A nanobody against an EthD family reductase

The target is an EthD family reductase from Sphingomonas, possibly a single domain of the protein. The binder meets it where a largely helical stretch lies beside strand residues.

Target sequence: MAILSLHYRMPEDGTFDFDYYTSEHLRLVQRIWGPLLTQVQVLKGVAAPGSQANPDFALITLLHFASDADLTSALAHPEAGSLQQDIANFSPVLPAMQFNSELAG

Starting nanobody: QVQLQESGGGLVQPGGSLRLSCAASGTDINYNPMGWYRQAPGKERELVASILLFGYPLYAESVEGRFTISRDNVKNTLYLQMNSLKPEDTAMYYCRDAHTKSWGQGTQVTVSS

Structure prediction before any mutation:
């Protein structure tokens, strides 16, 4: 099992477009990577309990693949560049990308 | 019209270095999955190195640690730095843009003692 995580920092001016992400960007993700994905989790950042401070990250997306080979195929997909280009429509910053394995259930 | 133009090949002794360039026109390679392939006489074309989403590089096992793929977004050019060259690296080297499915004409690399 391979997990690709994308971490979008909260913009200082608060311009992250959550509605675009959930309606348009995820549709594009499913169109391009859907045959390779086993699960998609999208986590919206919230303030800690009792705090009014913005979270460090606006959004964290976990993309699950059956294997490292499937993850590699996704990154190599001929249309993968469209996913990166679409980021400008919802985030002023590029996400940090990390490769993960599940350490514990 | 998309064109990929390789250069930088040549004759080099074992242990030597070469830097291949692939100049692209008609496409912005900045976001495209790009790769270097090679084909020796009588063999199938094989993947050598790729630069993938967010610039993530991959290498064939036979070249890992010796070759480095990179991209210059301003010059719209893909590079392959080849160090510690071996006779088995002798081949015609091709640039590929996976998004446009385009190939270059190739540049010959010959490693001989």
């Amino acid at each position: 099992m391979a997990i690709l995580s994308l971490h979008y920092r909260m913009p200082e001016d608060g311009t992250f477009d959550f509605d675009y992400y959930t309606s348009e960007h995820l549709r594009l993700v499913q169109r391009i990577w859907g045959p390779l994905l086993t699960q998609v989790q999208v986590l919206k950042g919230v303030a800690a309990p009792g705090s009014q401070a913005n979270p460090d990250f606006a959004l964290i997306t976990l993309l699950h693949f059956a294997s490292d080979a499937d993850l590699t195929s996704a990154l190599a997909h001929p249309e993968a560049g469209s996913l990166q280009q679409d980021i400008a429509n919802f985030s002023p910053v590029l996400p940090a990308m990390q490769f993960n394995s599940e350490l514990a259930g | 019209q998309v064109q990929l133009q390789e250069s930088g090949g040549g004759l080099v002794q074992p242990g030597g270095s070469l830097r291949l360039s692939c100049a692209a026109s008609g496409t912005d390679i900045n976001y495209n999955p790009m790769g270097w392939y090679r084909q020796a006489p009588g063999k199938e074309r094989e993947l050598v190195a790729s630069i993938l989403l967010f610039g993530y590089p991959l290498y064939a096992e036979s070249v890992e640690g010796r070759f480095t793929i990179s991209r210059d977004n301003v010059k719209n050019t893909l590079y392959l730095q080849m160090n510690s060259l071996k006779p088995e690296d002798t081949a015609m080297y091709y640039c590929r843009d996976a998004h446009t499915k385009s190939w270059g004409q190739g540049t010959q690399v010959t490693v001989s003692s």

Numbering is sequential along each chain, not by an antibody scheme. All structures and binding changes here are computational predictions, not observations.

At the start, the binder's CDR1 rests Y31 against target G81, Q84 and Q85, and P33 against A76. In CDR2, L52, L53, F54 and Y56 spread across a patch that includes target W33, L75, M97 and F99. In CDR3, H99 hydrogen-bonds to the backbone of target P78. Each mutant carries one swap in the binder and is compared with the template, the best design so far.

The L58A form of the binder is predicted to grip the target less tightly. L58, in CDR2, only grazes target T72, and alanine makes no lasting contact. So marginal a contact hardly explains the loss.

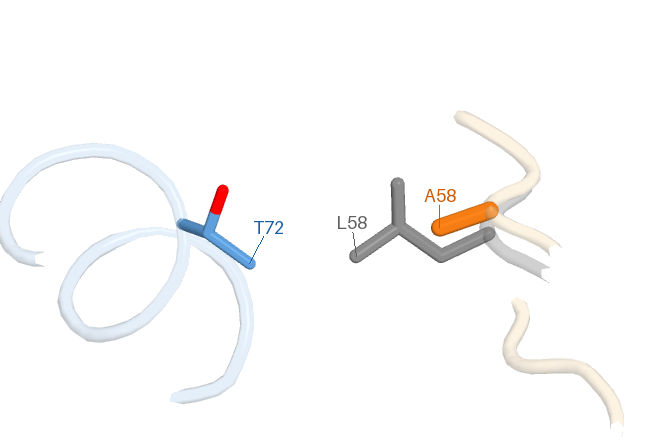
L58A near target T72, with the old side chain gray, the new one orange and target residues blue. Here and below, any dashes link polar atoms that lie close in one sampled model; only those that persist from model to model count as bonds in the text.

For the binder carrying P33L, the modelled association is strongly disfavored relative to the template. Proline sits against target A76, whereas the mutant cannot be placed reliably. Leucine may be too bulky here, and it lacks the ring that restrains the backbone.

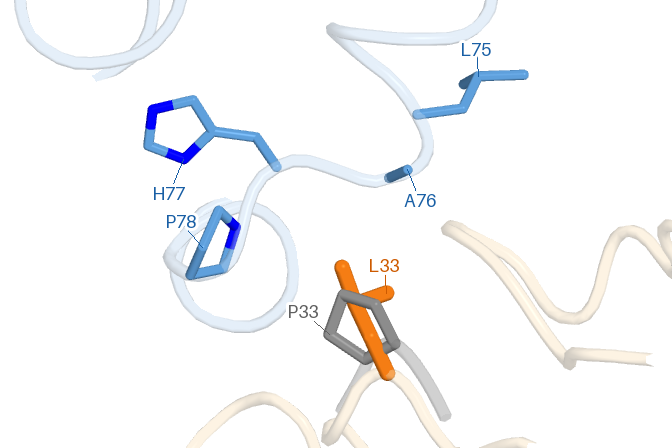
P33L beside target L75, A76, H77 and P78.

Following L53D, predicted binding is greatly reduced. The leucine nestles against target W33, L75 and A80, and its backbone hydrogen-bonds to that of L75. Aspartate yields no dependable complex, probably because burying a charge among these nonpolar groups is costly.

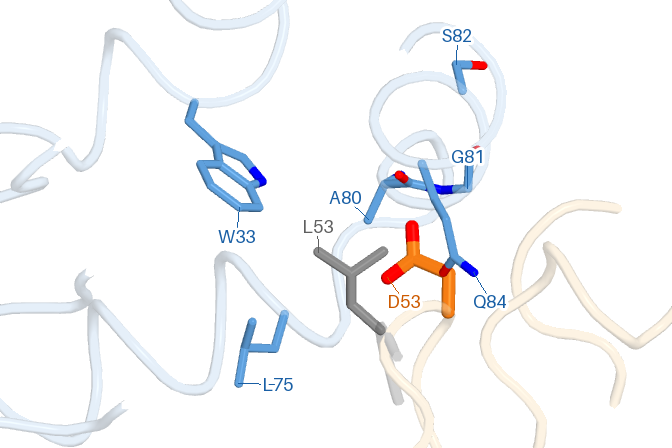
L53D laid onto the template's pose, near target W33, L75, A80 and Q84.

The F54T form is expected to hold the target far less tightly. F54 lies against target Q84, I87, P95 and M97, with a backbone hydrogen bond to Q84. The mutant's position is uncertain, and threonine is likely too short and polar for this mostly oily recess.

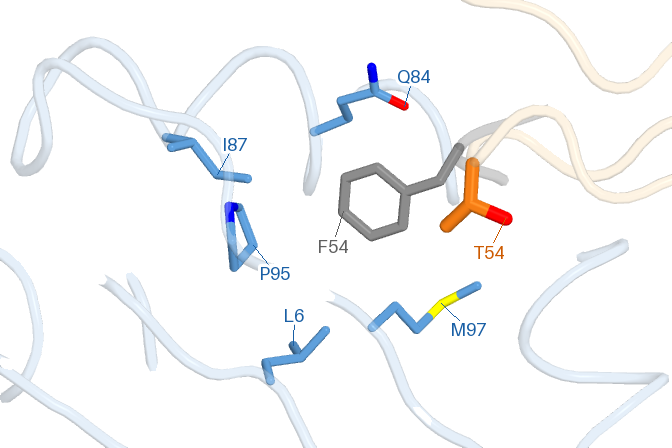
F54T laid onto the template's pose, near target Q84, I87, P95 and M97.

With F54Y, the computed association is heavily disfavored. Tyrosine touches the same target residues as phenylalanine, but the hydrogen bond to Q84 disappears. The added hydroxyl may be poorly accommodated, nudging the loop out of place.

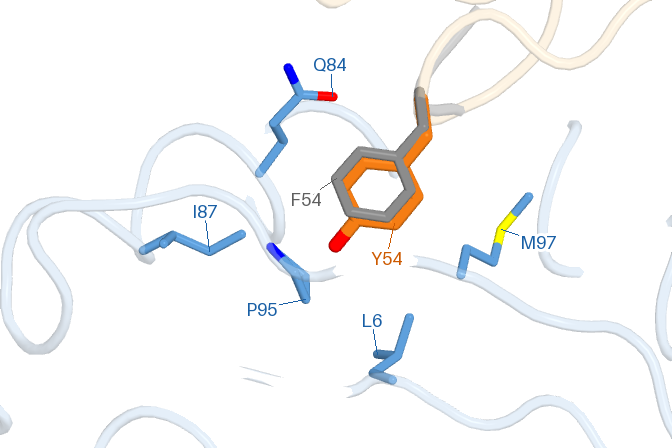
F54Y among target L6, Q84, I87, P95 and M97.

After L58F, modelled binding is reduced. The ring makes fuller contact with target T72 than leucine does, so the contacts do not account for this result. The template remains the starting design.

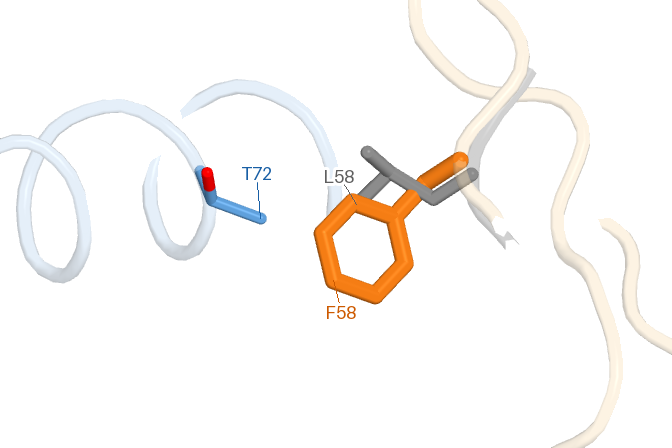
L58F beside target T72.

The L53F form is predicted to grip the target more tightly. Phenylalanine keeps the contacts with target W33, L75 and A80 and the backbone hydrogen bond, and also reaches Q84 and M97. The larger nonpolar side chain seems to fill space that leucine leaves empty. This mutant becomes the template, in which binder Y56 touches target L75 as well as F99.

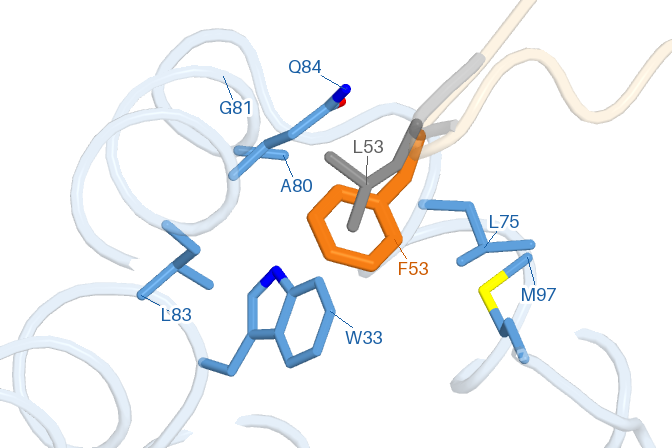
L53F among target W33, L75, A80, Q84 and M97.

For the binder carrying F54Q, the predicted association is strongly disfavored. No reliable arrangement replaces the ring's contacts with target Q84, I87, P95 and M97. Glutamine has more reach than threonine, which suggests that polarity is a problem here regardless of length.

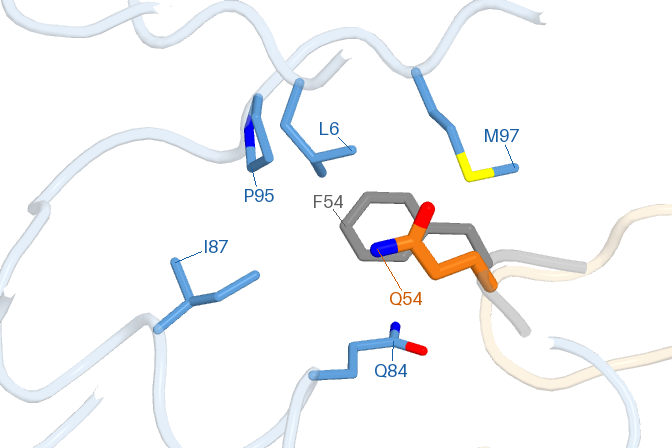
F54Q laid onto the template's pose, near target Q84, I87, P95 and M97.

Following Y31R, computed binding falls sharply. Tyrosine covers target G81, Q84 and Q85, while arginine retains only Q85, and a new contact between binder F53 and target L83 does not compensate. A flat ring probably suits the helix surface exposed at a glycine better than a flexible, charged chain does.

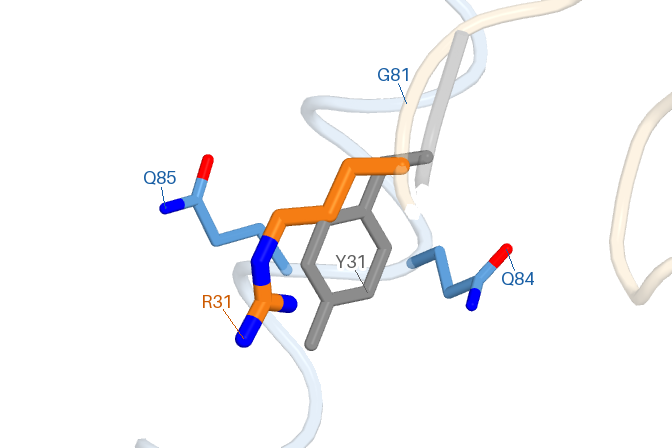
Y31R beside target G81, Q84 and Q85.

The L52D form is expected to grip the target much less tightly. Leucine rests on target L75 and A76, and with aspartate the binder finds no convincing placement. These nonpolar side chains offer a carboxylate nothing in exchange for the water it would shed.

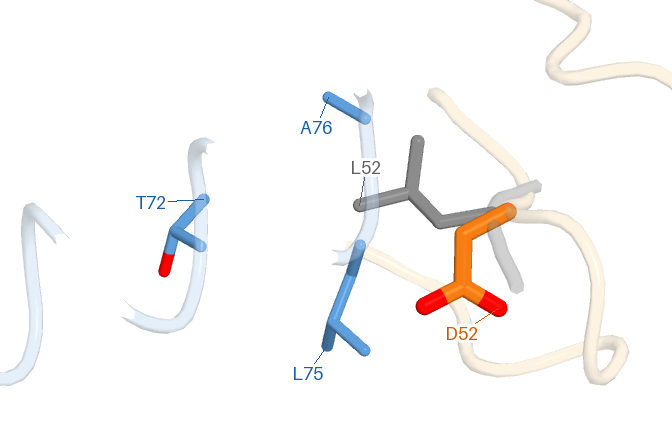
L52D laid onto the template's pose, near target T72, L75 and A76.

With Y56R, the modelled association is heavily disfavored. The tyrosine leans on target L75 and F99, but the mutant complex is poorly defined. Although arginine can stack on aromatic rings, its charge appears ill suited to this hydrophobic surface.

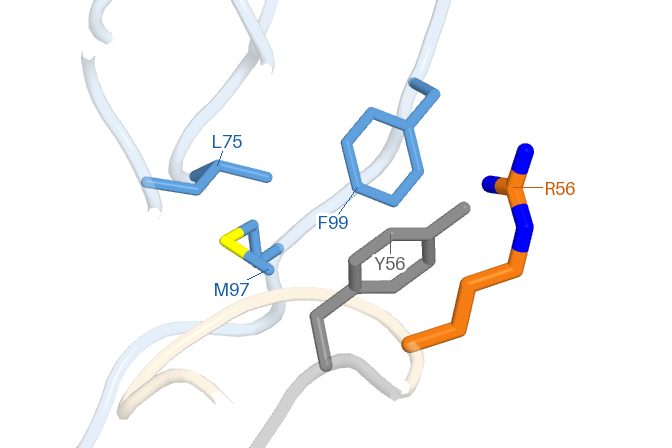
Y56R laid onto the template's pose, near target L75, M97 and F99.

After P33G, predicted binding is greatly reduced, and the binder again lacks a trustworthy placement. Glycine removes the ring that meets target A76 and loosens the backbone. Since both a larger and a smaller residue fare badly, proline's particular shape and rigidity probably matter.

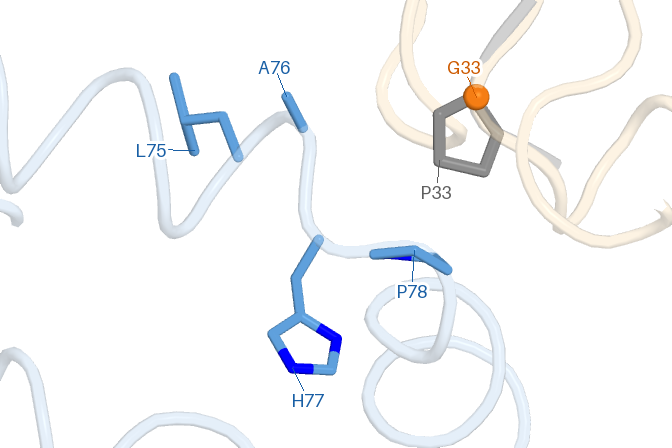
P33G laid onto the template's pose, near target L75, A76, H77 and P78.

The F54L form is predicted to hold the target more tightly. Leucine gives up target I87 but keeps Q84, P95, M97 and the backbone hydrogen bond. Meanwhile binder F53 gains target L83, and binder Y56 gains M97. A smaller but still fully nonpolar side chain may let its neighbors settle closer. The template now carries both L53F and F54L.

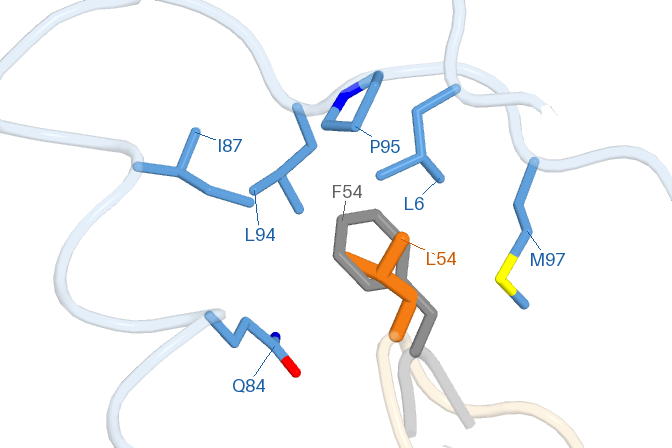
F54L among target Q84, I87, P95 and M97.

For the binder carrying Y56G, the computed association is strongly disfavored. The side chain that spans target L75, M97 and F99 is gone, and the binding geometry becomes uncertain. Together with the arginine mutant, this suggests that the ring's broad, uncharged face is what counts.

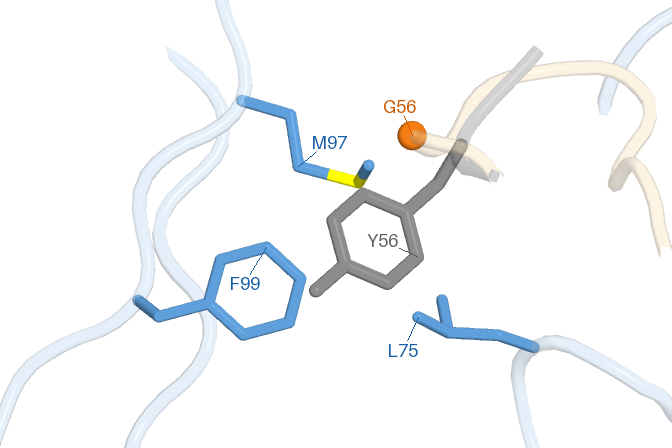
Y56G laid onto the template's pose, near target L75, M97 and F99.

Following F53L, which restores the original residue, modelled binding is reduced. Leucine still meets target W33, L75 and A80, but loses L83, Q84, M97 and the backbone hydrogen bond, while binder Y56 slips off L75. Phenylalanine is thus preferred at 53 whether its neighbor at 54 is phenylalanine or leucine.

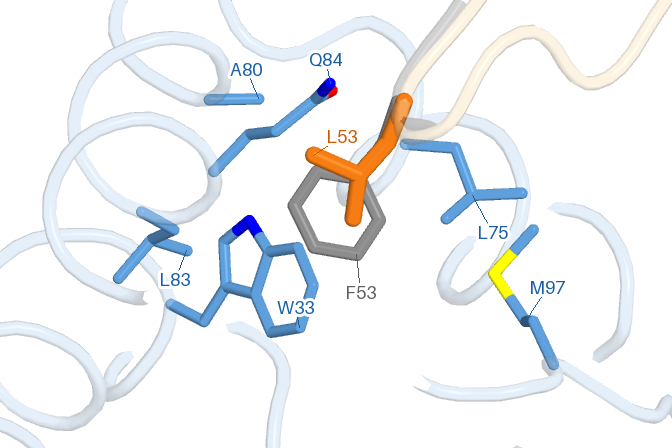
F53L among target W33, L75, A80, L83, Q84 and M97.

The L58K form is expected to grip the target far less tightly. Lysine loses the faint touch on target T72 and forms no stable contact of its own, which explains little. With alanine and phenylalanine also unfavorable, leucine may act indirectly, perhaps by supporting the shape of CDR2.

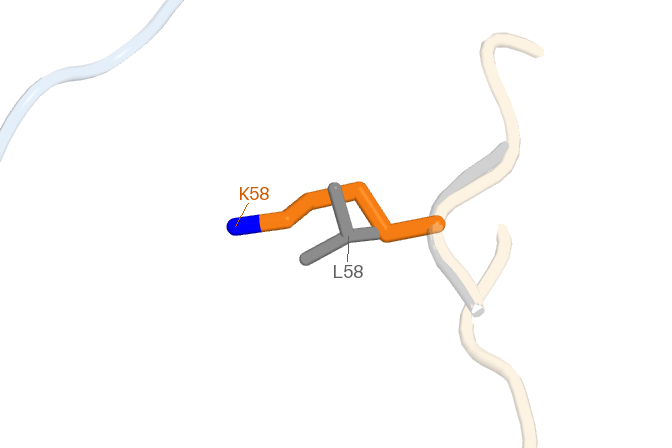
L58K, with the template laid onto the mutant's pose and no target residue close enough to be drawn.

With L52I, the predicted association is disfavored relative to the template. Isoleucine still touches target L75 and A76, and binder F53 gains target L6, but binder Y56 loses L75. Branching nearer the backbone may shift the loop enough to spoil the fit.

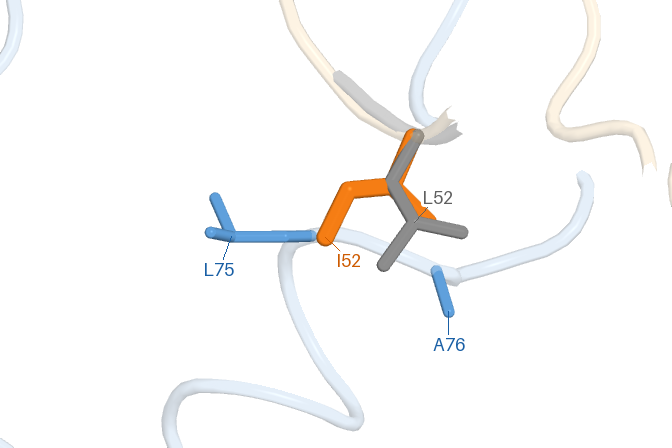
L52I beside target L75 and A76.

The best design overall carries L53F and F54L. It is predicted to bind better than the starting nanobody, and its interface is modelled with confidence.

Final nanobody: QVQLQESGGGLVQPGGSLRLSCAASGTDINYNPMGWYRQAPGKERELVASILFLGYPLYAESVEGRFTISRDNVKNTLYLQMNSLKPEDTAMYYCRDAHTKSWGQGTQVTVSS

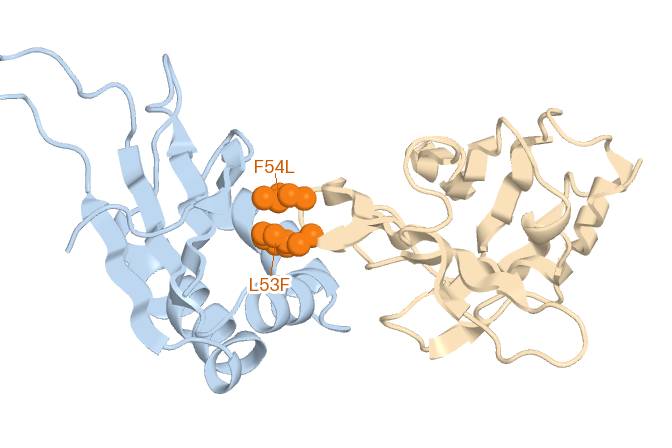
The final complex, with the target pale blue, the binder pale orange and the side chains changed by L53F and F54L as orange spheres.

The predictions favor a binder whose CDR2 presents a closely fitted hydrophobic surface to the patch around target L75 and M97. They prefer leucine at binder position 52, phenylalanine at 53 reaching toward target W33, leucine at 54 against P95 and M97, and tyrosine at 56 against F99. Backbone hydrogen bonds from 53 to target L75 and from 54 to Q84 accompany this fit. Around that core, they favor keeping the binder's Y31 over the helix, P33 against target A76, and L58 despite its scant contact. Binder H99 retains its hydrogen bond to target P78, though no swap tests its worth.

The predictions disfavor the charged residues tried at 31, 52, 53, 56 and 58, polar groups at 54, glycine at 33 or 56, and leucine at 33. Even among nonpolar residues, size and shape must be matched to the position: the larger side chain is favored at 53, the smaller at 54, and leucine over its isomer at 52.